The target is a YecA family protein from Pseudomonadota.

Target sequence: MAASSGIGQDGAFYEQFQALLNESIPDCSPAEVQGMLTGLVCAGETVDQFNSWGALLVENDPKNPANERTQDALCAFMAMTHKDLGGKDFRFRLLLPPDTDPVTERTQAMAQWCHGFGAGFHWNGLVKPGRLETYAQDAINDIAELAQVDTASAASGDDDALIEIEEYLKVAVQLIFEAVEASAATHTH

Starting minibinder sequence: MKTQEELKAMTDEELEAYFAEKKAERLARIAAGQPPGGLSEQLNYKASLVILRRNEFDRYRGRRRRR

Predicted structure:
């Protein structure tokens, strides 16, 4: 790959990450993994707590050296996600297959991302229902709704609708992150 | 099915009703053992939901900026 600082947003990265995951967690797509890490970050998890949340993604098997590479990649990706969401420059982007892939595959990845987000966000149980402002709770519920897309049909999809959904998800994640962060600031650390 | 331009012209109440109606129609087809419809239909009515939320978010941001 040419010397590019825009890592994580092109098709080559998606395929490279899938290859890494295939060594340790082959049933997960890069989109689903990013969704899980994003949900964890939004719920307040950090790389320092990998021994706790990492079990969601990677079994601890000392006989498999690929697990260590996978752990390092997950921690690095979580740290990058936290930095992107914590900044005020709106750098967060969904990790999806390239725009040149069929809409059915891109939609499946979007749904996998949404499913992963829910799993990560609700994993630690620390963000209680009713503690968030309505707009943030609606965003969490919307992500769960978007996870329910059935791609078994062979019919072509709707690129414009998918673009609208992807753009919304970027905003929704930012809103959720900010709302949870604000809620934590009014309580103990 | 409404186009994206038509959805963006709809009121919040119309968008919510469209989402609820289309989702209910799909669920009814599934319950009756009928073909549930395709991916384009699913994306279309789910887009109506996200358009509704973006409208709500824009009003929220507008209120905060005025303060």
């Amino acid at each position: 790959m040419a010397a590019s600082s825009g890592i994580g947003q092109d098709g080559a990265f998606y395929e490279q990450f899938q290859a890494l995951l295939n060594e340790s967690i082959p049933d997960c797509s890069p989109a689903e993994v990013q969704g899980m890490l994003t949900g964890l970050v939004c719920a307040g998890e950090t790389v320092d707590q990998f021994n706790s949340w990492g079990a969601l993604l990677v079994e601890n098997d000392p006989k498999n050296p690929a697990n260590e590479r996978t752990q390092d990649a997950l921690c690095a990706f979580m740290a990058m996600t936290h930095k992107d969401l914590g900044g005020k420059d709106f750098r967060f982007r969904l990790l999806l297959p390239p725009d040149t892939d069929p809409v059915t595959e891109r939609t499946q990845a979007m749904a996998q991302w949404c499913h992963g987000f829910g799993a990560g966000f609700h994993w630690n149980g620390l963000v209680k229902p009713g503690r968030l402002e309505t707009y943030a709770q609606d965003a969490i519920n919307d992500i769960a709704e978007l996870a329910q897309v059935d791609t078994a049909s062979a019919a072509s999809g709707d690129d414009d609708a998918l673009i609208e959904i992807e753009e919304y998800l970027k905003v929704a994640v930012q809103l959720i992150f900010e709302a949870v962060e604000a809620s934590a600031a009014t309580h103990t650390h | 099915m409404k186009t994206q331009e038509e959805l963006k012209a709809m009121t919040d109440e119309e968008l919510e009703a469209y989402f609820a109606e289309k989702k209910a129609e799909r669920l009814a087809r599934i319950a009756a053992g009928q073909p549930p419809g395709g991916l384009s239909e699913q994306l279309n009515y789910k887009a109506s939901l996200v358009i509704l939320r973006r409208n709500e978010f824009d009003r929220y941001r507008g209120r905060r900026r005025r303060r």

The structures and binding effects described here, however plausible, are computed rather than measured.

## Round 1: Arg61Phe

Binder Arg61, in helix 3, only grazes target Leu175. The predicted result of Arg61Phe is improved binding, and this variant replaces the starting design as the reference. Phe61 rests against target Tyr135 and Leu175, a largely nonpolar patch that probably suits a ring better than a charge.

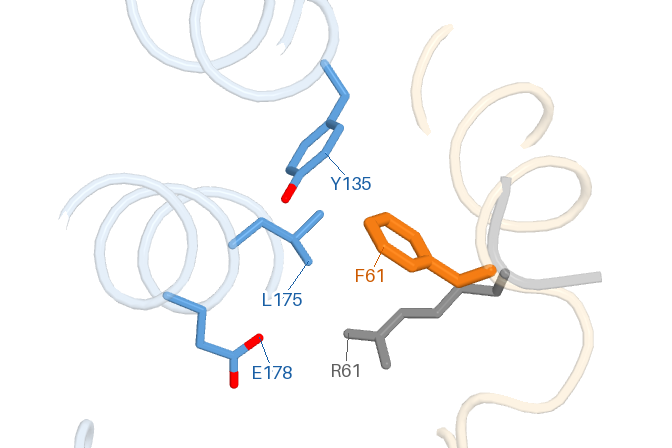
Arg61Phe, with the old side chain gray, the new one orange, and target Tyr135, Leu175 and Glu178 blue. The close-ups each come from a single predicted structure, whose polar contacts are dashed; the text counts only contacts that most of the models share.

## Round 2: Phe19Tyr, Leu39Ile, Leu43Ala

Binder Phe19 contacts target Glu145, while Leu39 and Leu43 gather around target Thr107. Together, these mutations may render the binder far less potent, according to the prediction. No reliable bound arrangement emerges. Reshaping the leucines could loosen packing, but no mutation is isolated.

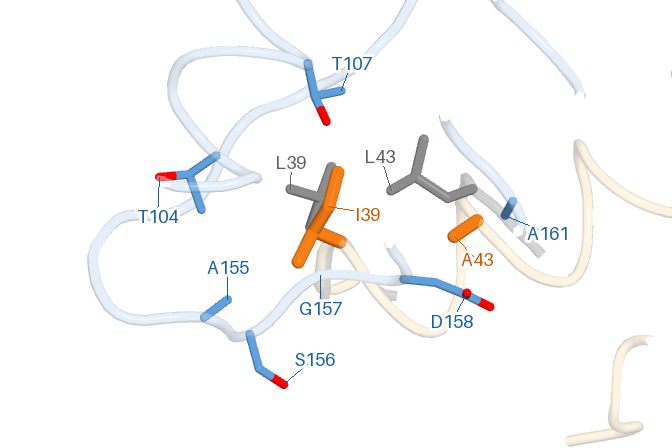
Leu39Ile and Leu43Ala, drawn in the reference pose near target Thr104, Thr107, Gly157 and Asp158.

## Round 3: Gln42Asn

Binder Gln42 hydrogen-bonds to the backbone of target Asp150. Gln42Asn seems to hurt predicted binding severely, leaving the binder's placement uncertain. Asparagine keeps the amide but is one carbon shorter, so it may fail to reach its partner.

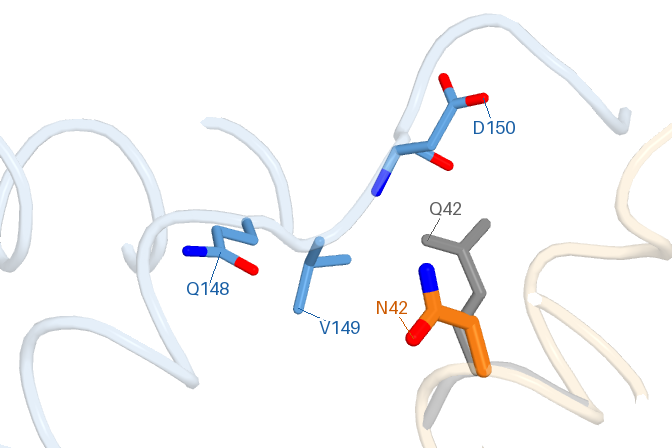
Gln42Asn beside target Gln148, Val149 and Asp150.

## Round 4: Phe19Arg, Ala28Arg, Tyr60Glu

Binder Phe19 and Tyr60 lie against target Glu145 and Tyr135, respectively, and Ala28 has no lasting contact. The net prediction is much poorer binding. The complex is poorly defined, perhaps because charges replace aromatic packing, although the individual effects are unknown.

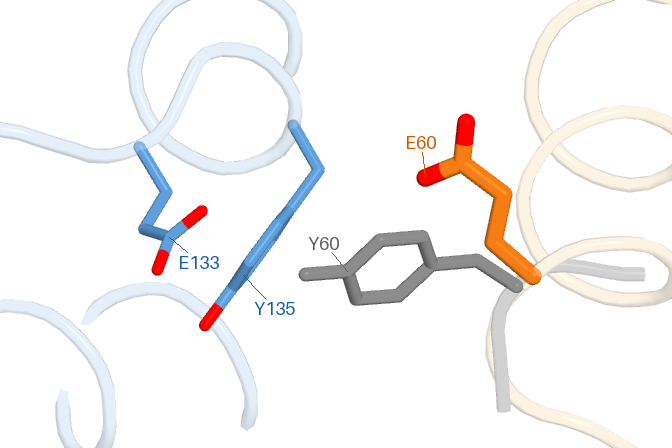
Tyr60Glu near target Glu133 and Tyr135.

## Round 5: Leu49Gln

Binder Leu49 lies across target Asp142 and Glu145. Leu49Gln is expected to render the binder far less potent than the reference. No dependable pose results. Leucine may cover the carbon portions of these acidic side chains better than a polar amide can.

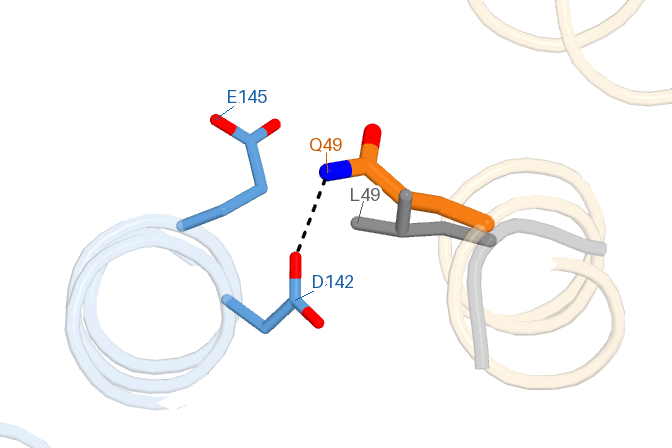
Leu49Gln with target Asp142 and Glu145.

## Round 6: Leu43Phe

Binder Leu43 sits against target Thr107 and Asp158. Leu43Phe appears very damaging to modelled binding. The variant cannot be placed with confidence, possibly because the space is too tight for a rigid ring.

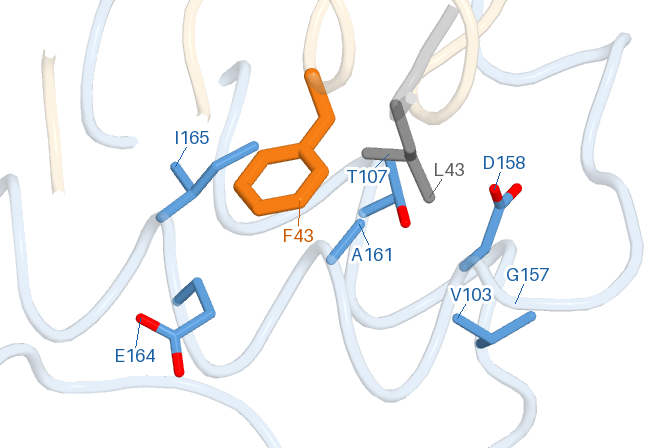
Leu43Phe among target Thr107, Asp158, Ala161 and Ile165.

## Round 7: Ile51Met, Arg53Pro, Tyr60Asn

In the binder, Ile51 brushes target Glu164, Arg53 forms a salt bridge with target Asp142, and Tyr60 meets target Tyr135. Overall, predicted binding is much poorer, with no settled arrangement. Proline removes a charge and could distort helix 3, but the other mutations may contribute.

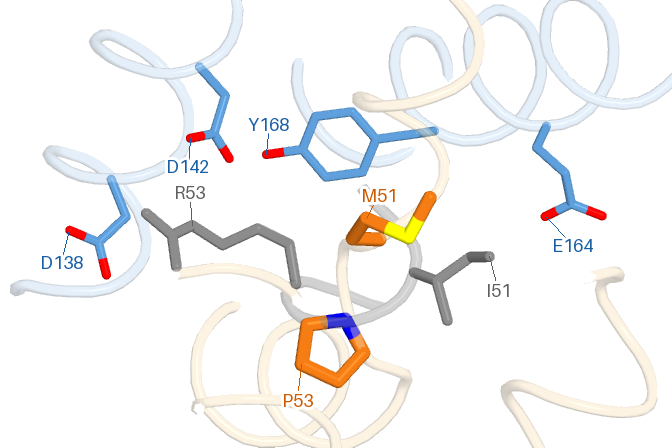
Arg53Pro and Ile51Met, drawn in the reference pose near target Asp138, Asp142, Glu164 and Tyr168.

## Round 8: Lys23Leu, Ile51Met, Phe61Ile

Binder Lys23 pairs with target Glu145, Ile51 skims target Glu164, and Phe61 covers target Tyr135 and Leu175. The combination is predicted to make the binder far less potent. Its position is unresolved, so the lost charge and lost ring are only candidate causes.

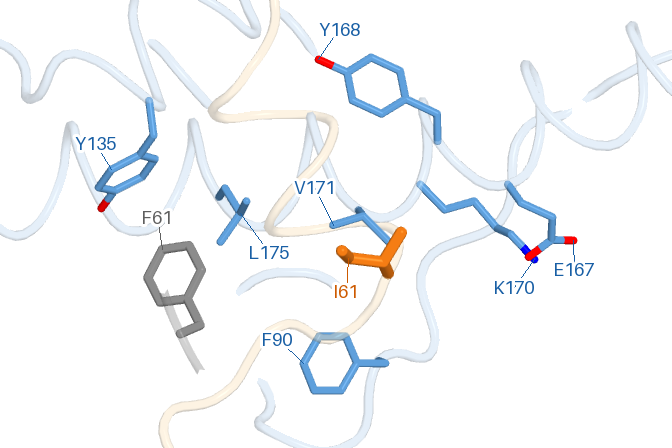
Phe61Ile, drawn in the reference pose near target Tyr135, Val171 and Leu175.

## Round 9: Arg54Met

Binder Arg54 leans on target Tyr168. Arg54Met seems to help computed binding and joins Phe61 in the reference. Met54 keeps that contact and reaches target Val171, although binder Phe57 leaves target Tyr135. A flexible, uncharged side chain plausibly fits this hydrophobic surface better.

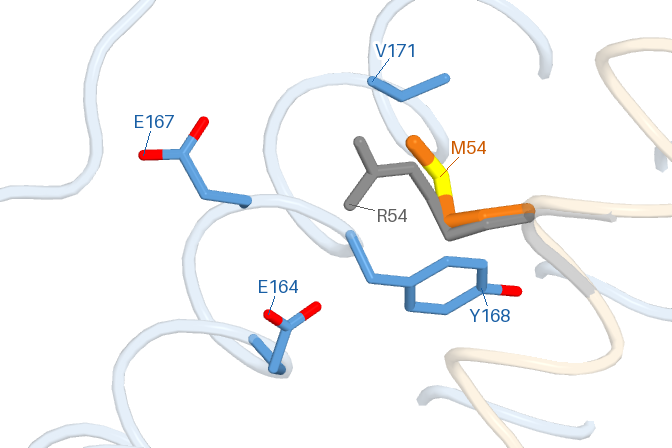
Arg54Met beside target Glu164, Tyr168 and Val171.

## Round 10: Lys8Thr, Gln42Ala, Lys46Asn

Binder Lys8 and Lys46 form salt bridges with target Glu164 and Glu145, respectively, while Gln42 and Lys46 hydrogen-bond to the target backbone. The computed outcome is much poorer binding. No convincing complex forms, which may reflect the combined loss of these polar anchors.

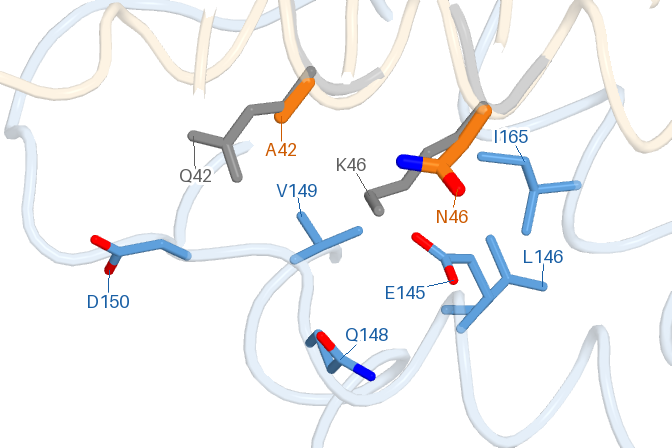
Lys46Asn and Gln42Ala near target Glu145, Gln148 and Asp150.

## Round 11: Ala47Leu

Binder Ala47 touches target Ala161. Ala47Leu is predicted to leave the binder about equally potent, and the reference stands. Leu47 also reaches target Glu164, and binder Arg53 gains a salt bridge to target Asp138. Binder Gln4, Lys8 and Ser40 lose contacts, however, so gains and losses may cancel.

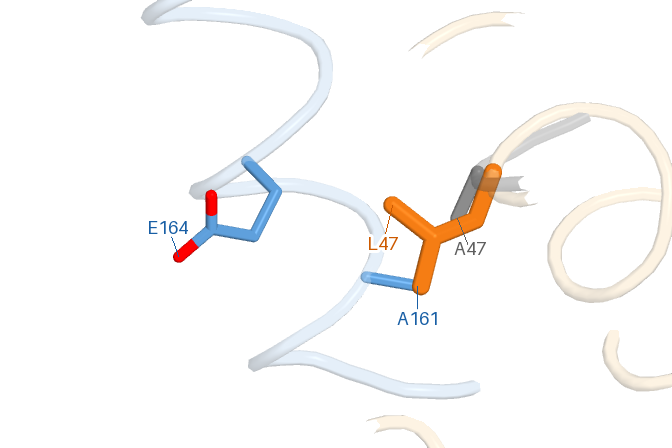
Ala47Leu with target Ala161 and Glu164.

## Round 12: Lys46Met

Besides pairing with target Glu145, binder Lys46 hydrogen-bonds to the backbone of target Glu145 and Gln148. Lys46Met seems to weaken predicted binding sharply. Methionine still lies against target Glu145 and Leu146 but makes none of those polar bonds, suggesting that the charged amine matters more than bulk.

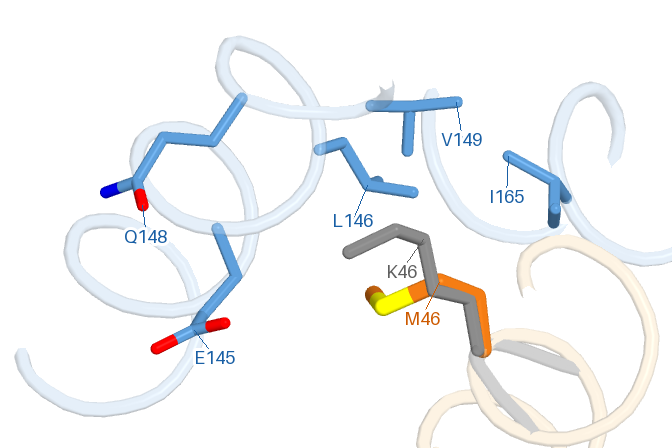
Lys46Met among target Glu145, Leu146, Gln148 and Val149.

## Round 13: Gly38Thr, Tyr45Glu, Ala47Leu

Binder Gly38, in a loop, has no stable target contact, Tyr45 grazes target Glu145, and Ala47 meets target Ala161. On balance, predicted binding improves, and all three mutations enter the reference.

Thr38 makes no lasting contact, Leu47 again reaches target Glu164, and Glu45 sits near the like charge of target Glu145. Binder Arg26 gains bonds to target Glu145 and Gln148, and Pro36 meets target Asp150, while binder Gln4 and Lys8 lose packing. Since Ala47Leu alone is neutral, the gain probably needs at least one of the other mutations, though their own contacts do not explain it.

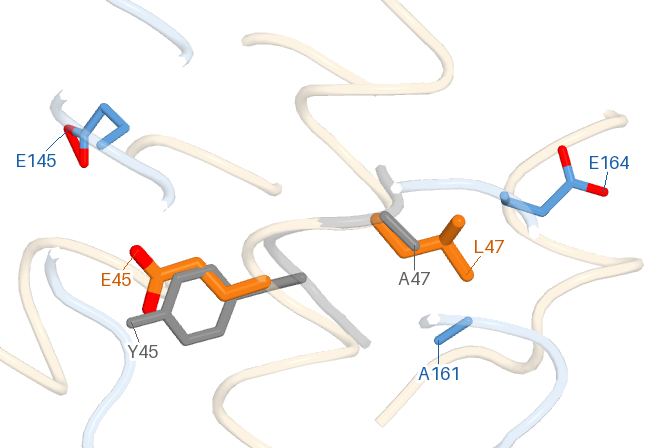
Ala47Leu and Tyr45Glu near target Glu145, Ala161 and Glu164.

## Round 14: Pro35Asn

Pro35, in a binder loop, lightly touches target Ser153. Pro35Asn is expected to leave potency about the same and is not retained. Asn35 makes similarly faint contact, which suggests a peripheral position.

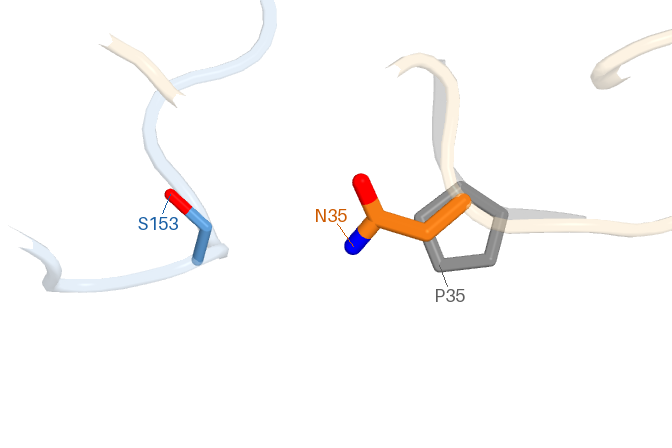
Pro35Asn beside target Ser153.

## Round 15: Gln4Val, Lys8Arg, Phe57Leu

Binder Gln4 and Lys8 make polar bonds with target Glu164, and Phe57 covers target Tyr168, Val171 and Leu175. The set seems neutral for predicted binding, and the reference is unchanged. Val4 only brushes target Asp158, but Arg8 keeps the salt bridge and Leu57 meets target Tyr135 and Leu175, perhaps preserving enough of the original chemistry.

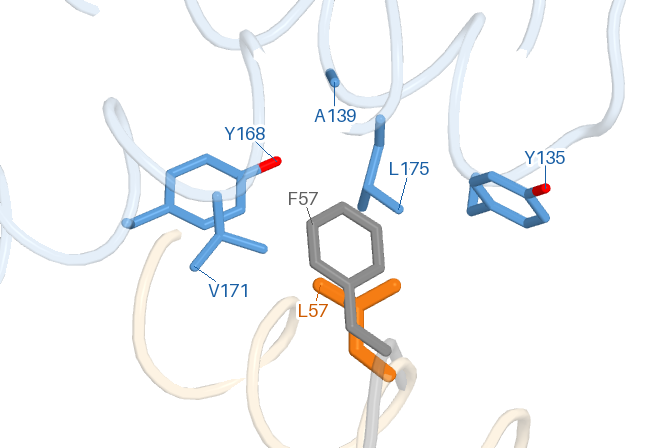
Phe57Leu among target Tyr135, Tyr168, Val171 and Leu175.

## Round 16: Arg26Ser, Lys46Ala, Arg53His

Binder Arg26 and Lys46 form salt bridges with target Glu145, as Arg53 does with target Asp142. The modelled result is poorer binding. His53 retains packing and hydrogen-bonds to target Asp142, but Ser26 disengages and Ala46 scarcely reaches the target. Losing positive charge against an acidic surface is a likely shared cause. The contacts do not explain why the penalty is milder than for Lys46Met.

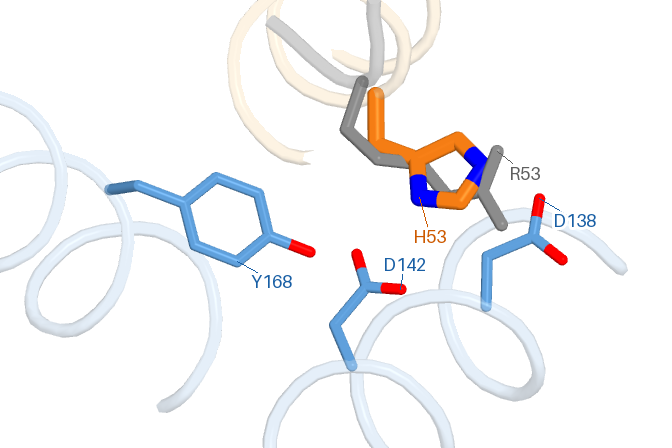
Arg53His with target Asp138, Asp142 and Tyr168.

## Round 17: Leu49Lys

Binder Leu49 still spans target Asp142 and Glu145. Leu49Lys may render the binder less potent, by prediction, and is not kept. Lys49 contacts only target Asp142 and forms no salt bridge. As with glutamine, lost nonpolar packing may be responsible.

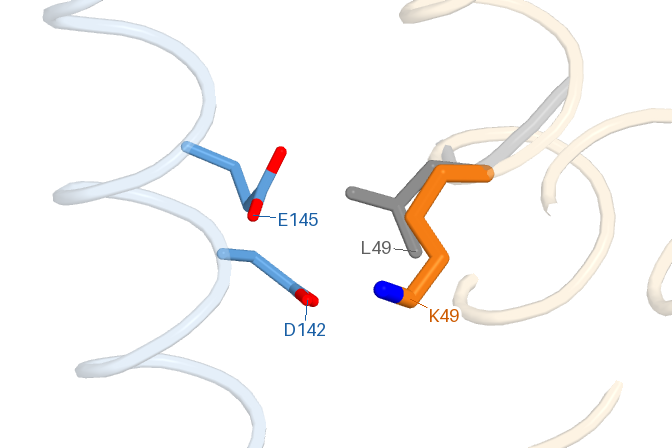
Leu49Lys beside target Asp142 and Glu145.

## The resulting design

The best variant is that of round 13, which carries Gly38Thr, Tyr45Glu, Ala47Leu, Arg54Met and Arg61Phe and is predicted to bind far better than the start.

Final sequence: MKTQEELKAMTDEELEAYFAEKKAERLARIAAGQPPGTLSEQLNEKLSLVILRMNEFDRYFGRRRRR

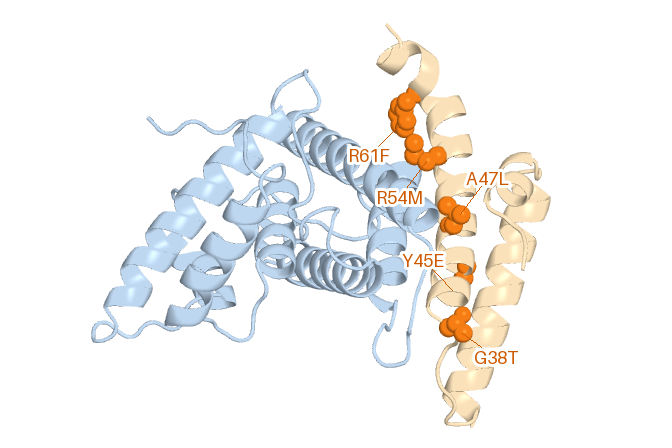
The final complex, with the target pale blue, the binder pale orange and side chains that differ from the start as orange spheres.

The predictions favor an interface carried mainly by binder helix 3. Toward its far end, they favor hydrophobic side chains against target Tyr135, Tyr168, Val171 and Leu175: methionine at binder position 54, phenylalanine at 61, and phenylalanine or possibly leucine at 57. Earlier in the helix, they favor the reach of Gln42 to the target backbone, the charge of Lys46 against target Glu145, and leucines at binder positions 43 and 49. Positive residues at binder positions 23, 26 and 53 also appear useful, although that evidence comes only from combined mutations.

The changes to avoid, by prediction, are a shorter side chain at binder position 42, a bulky ring at 43, loss of charge at 46 and probably proline within helix 3. Acidic neighbors do not always call for a polar partner, since both glutamine and lysine rank below leucine at binder position 49.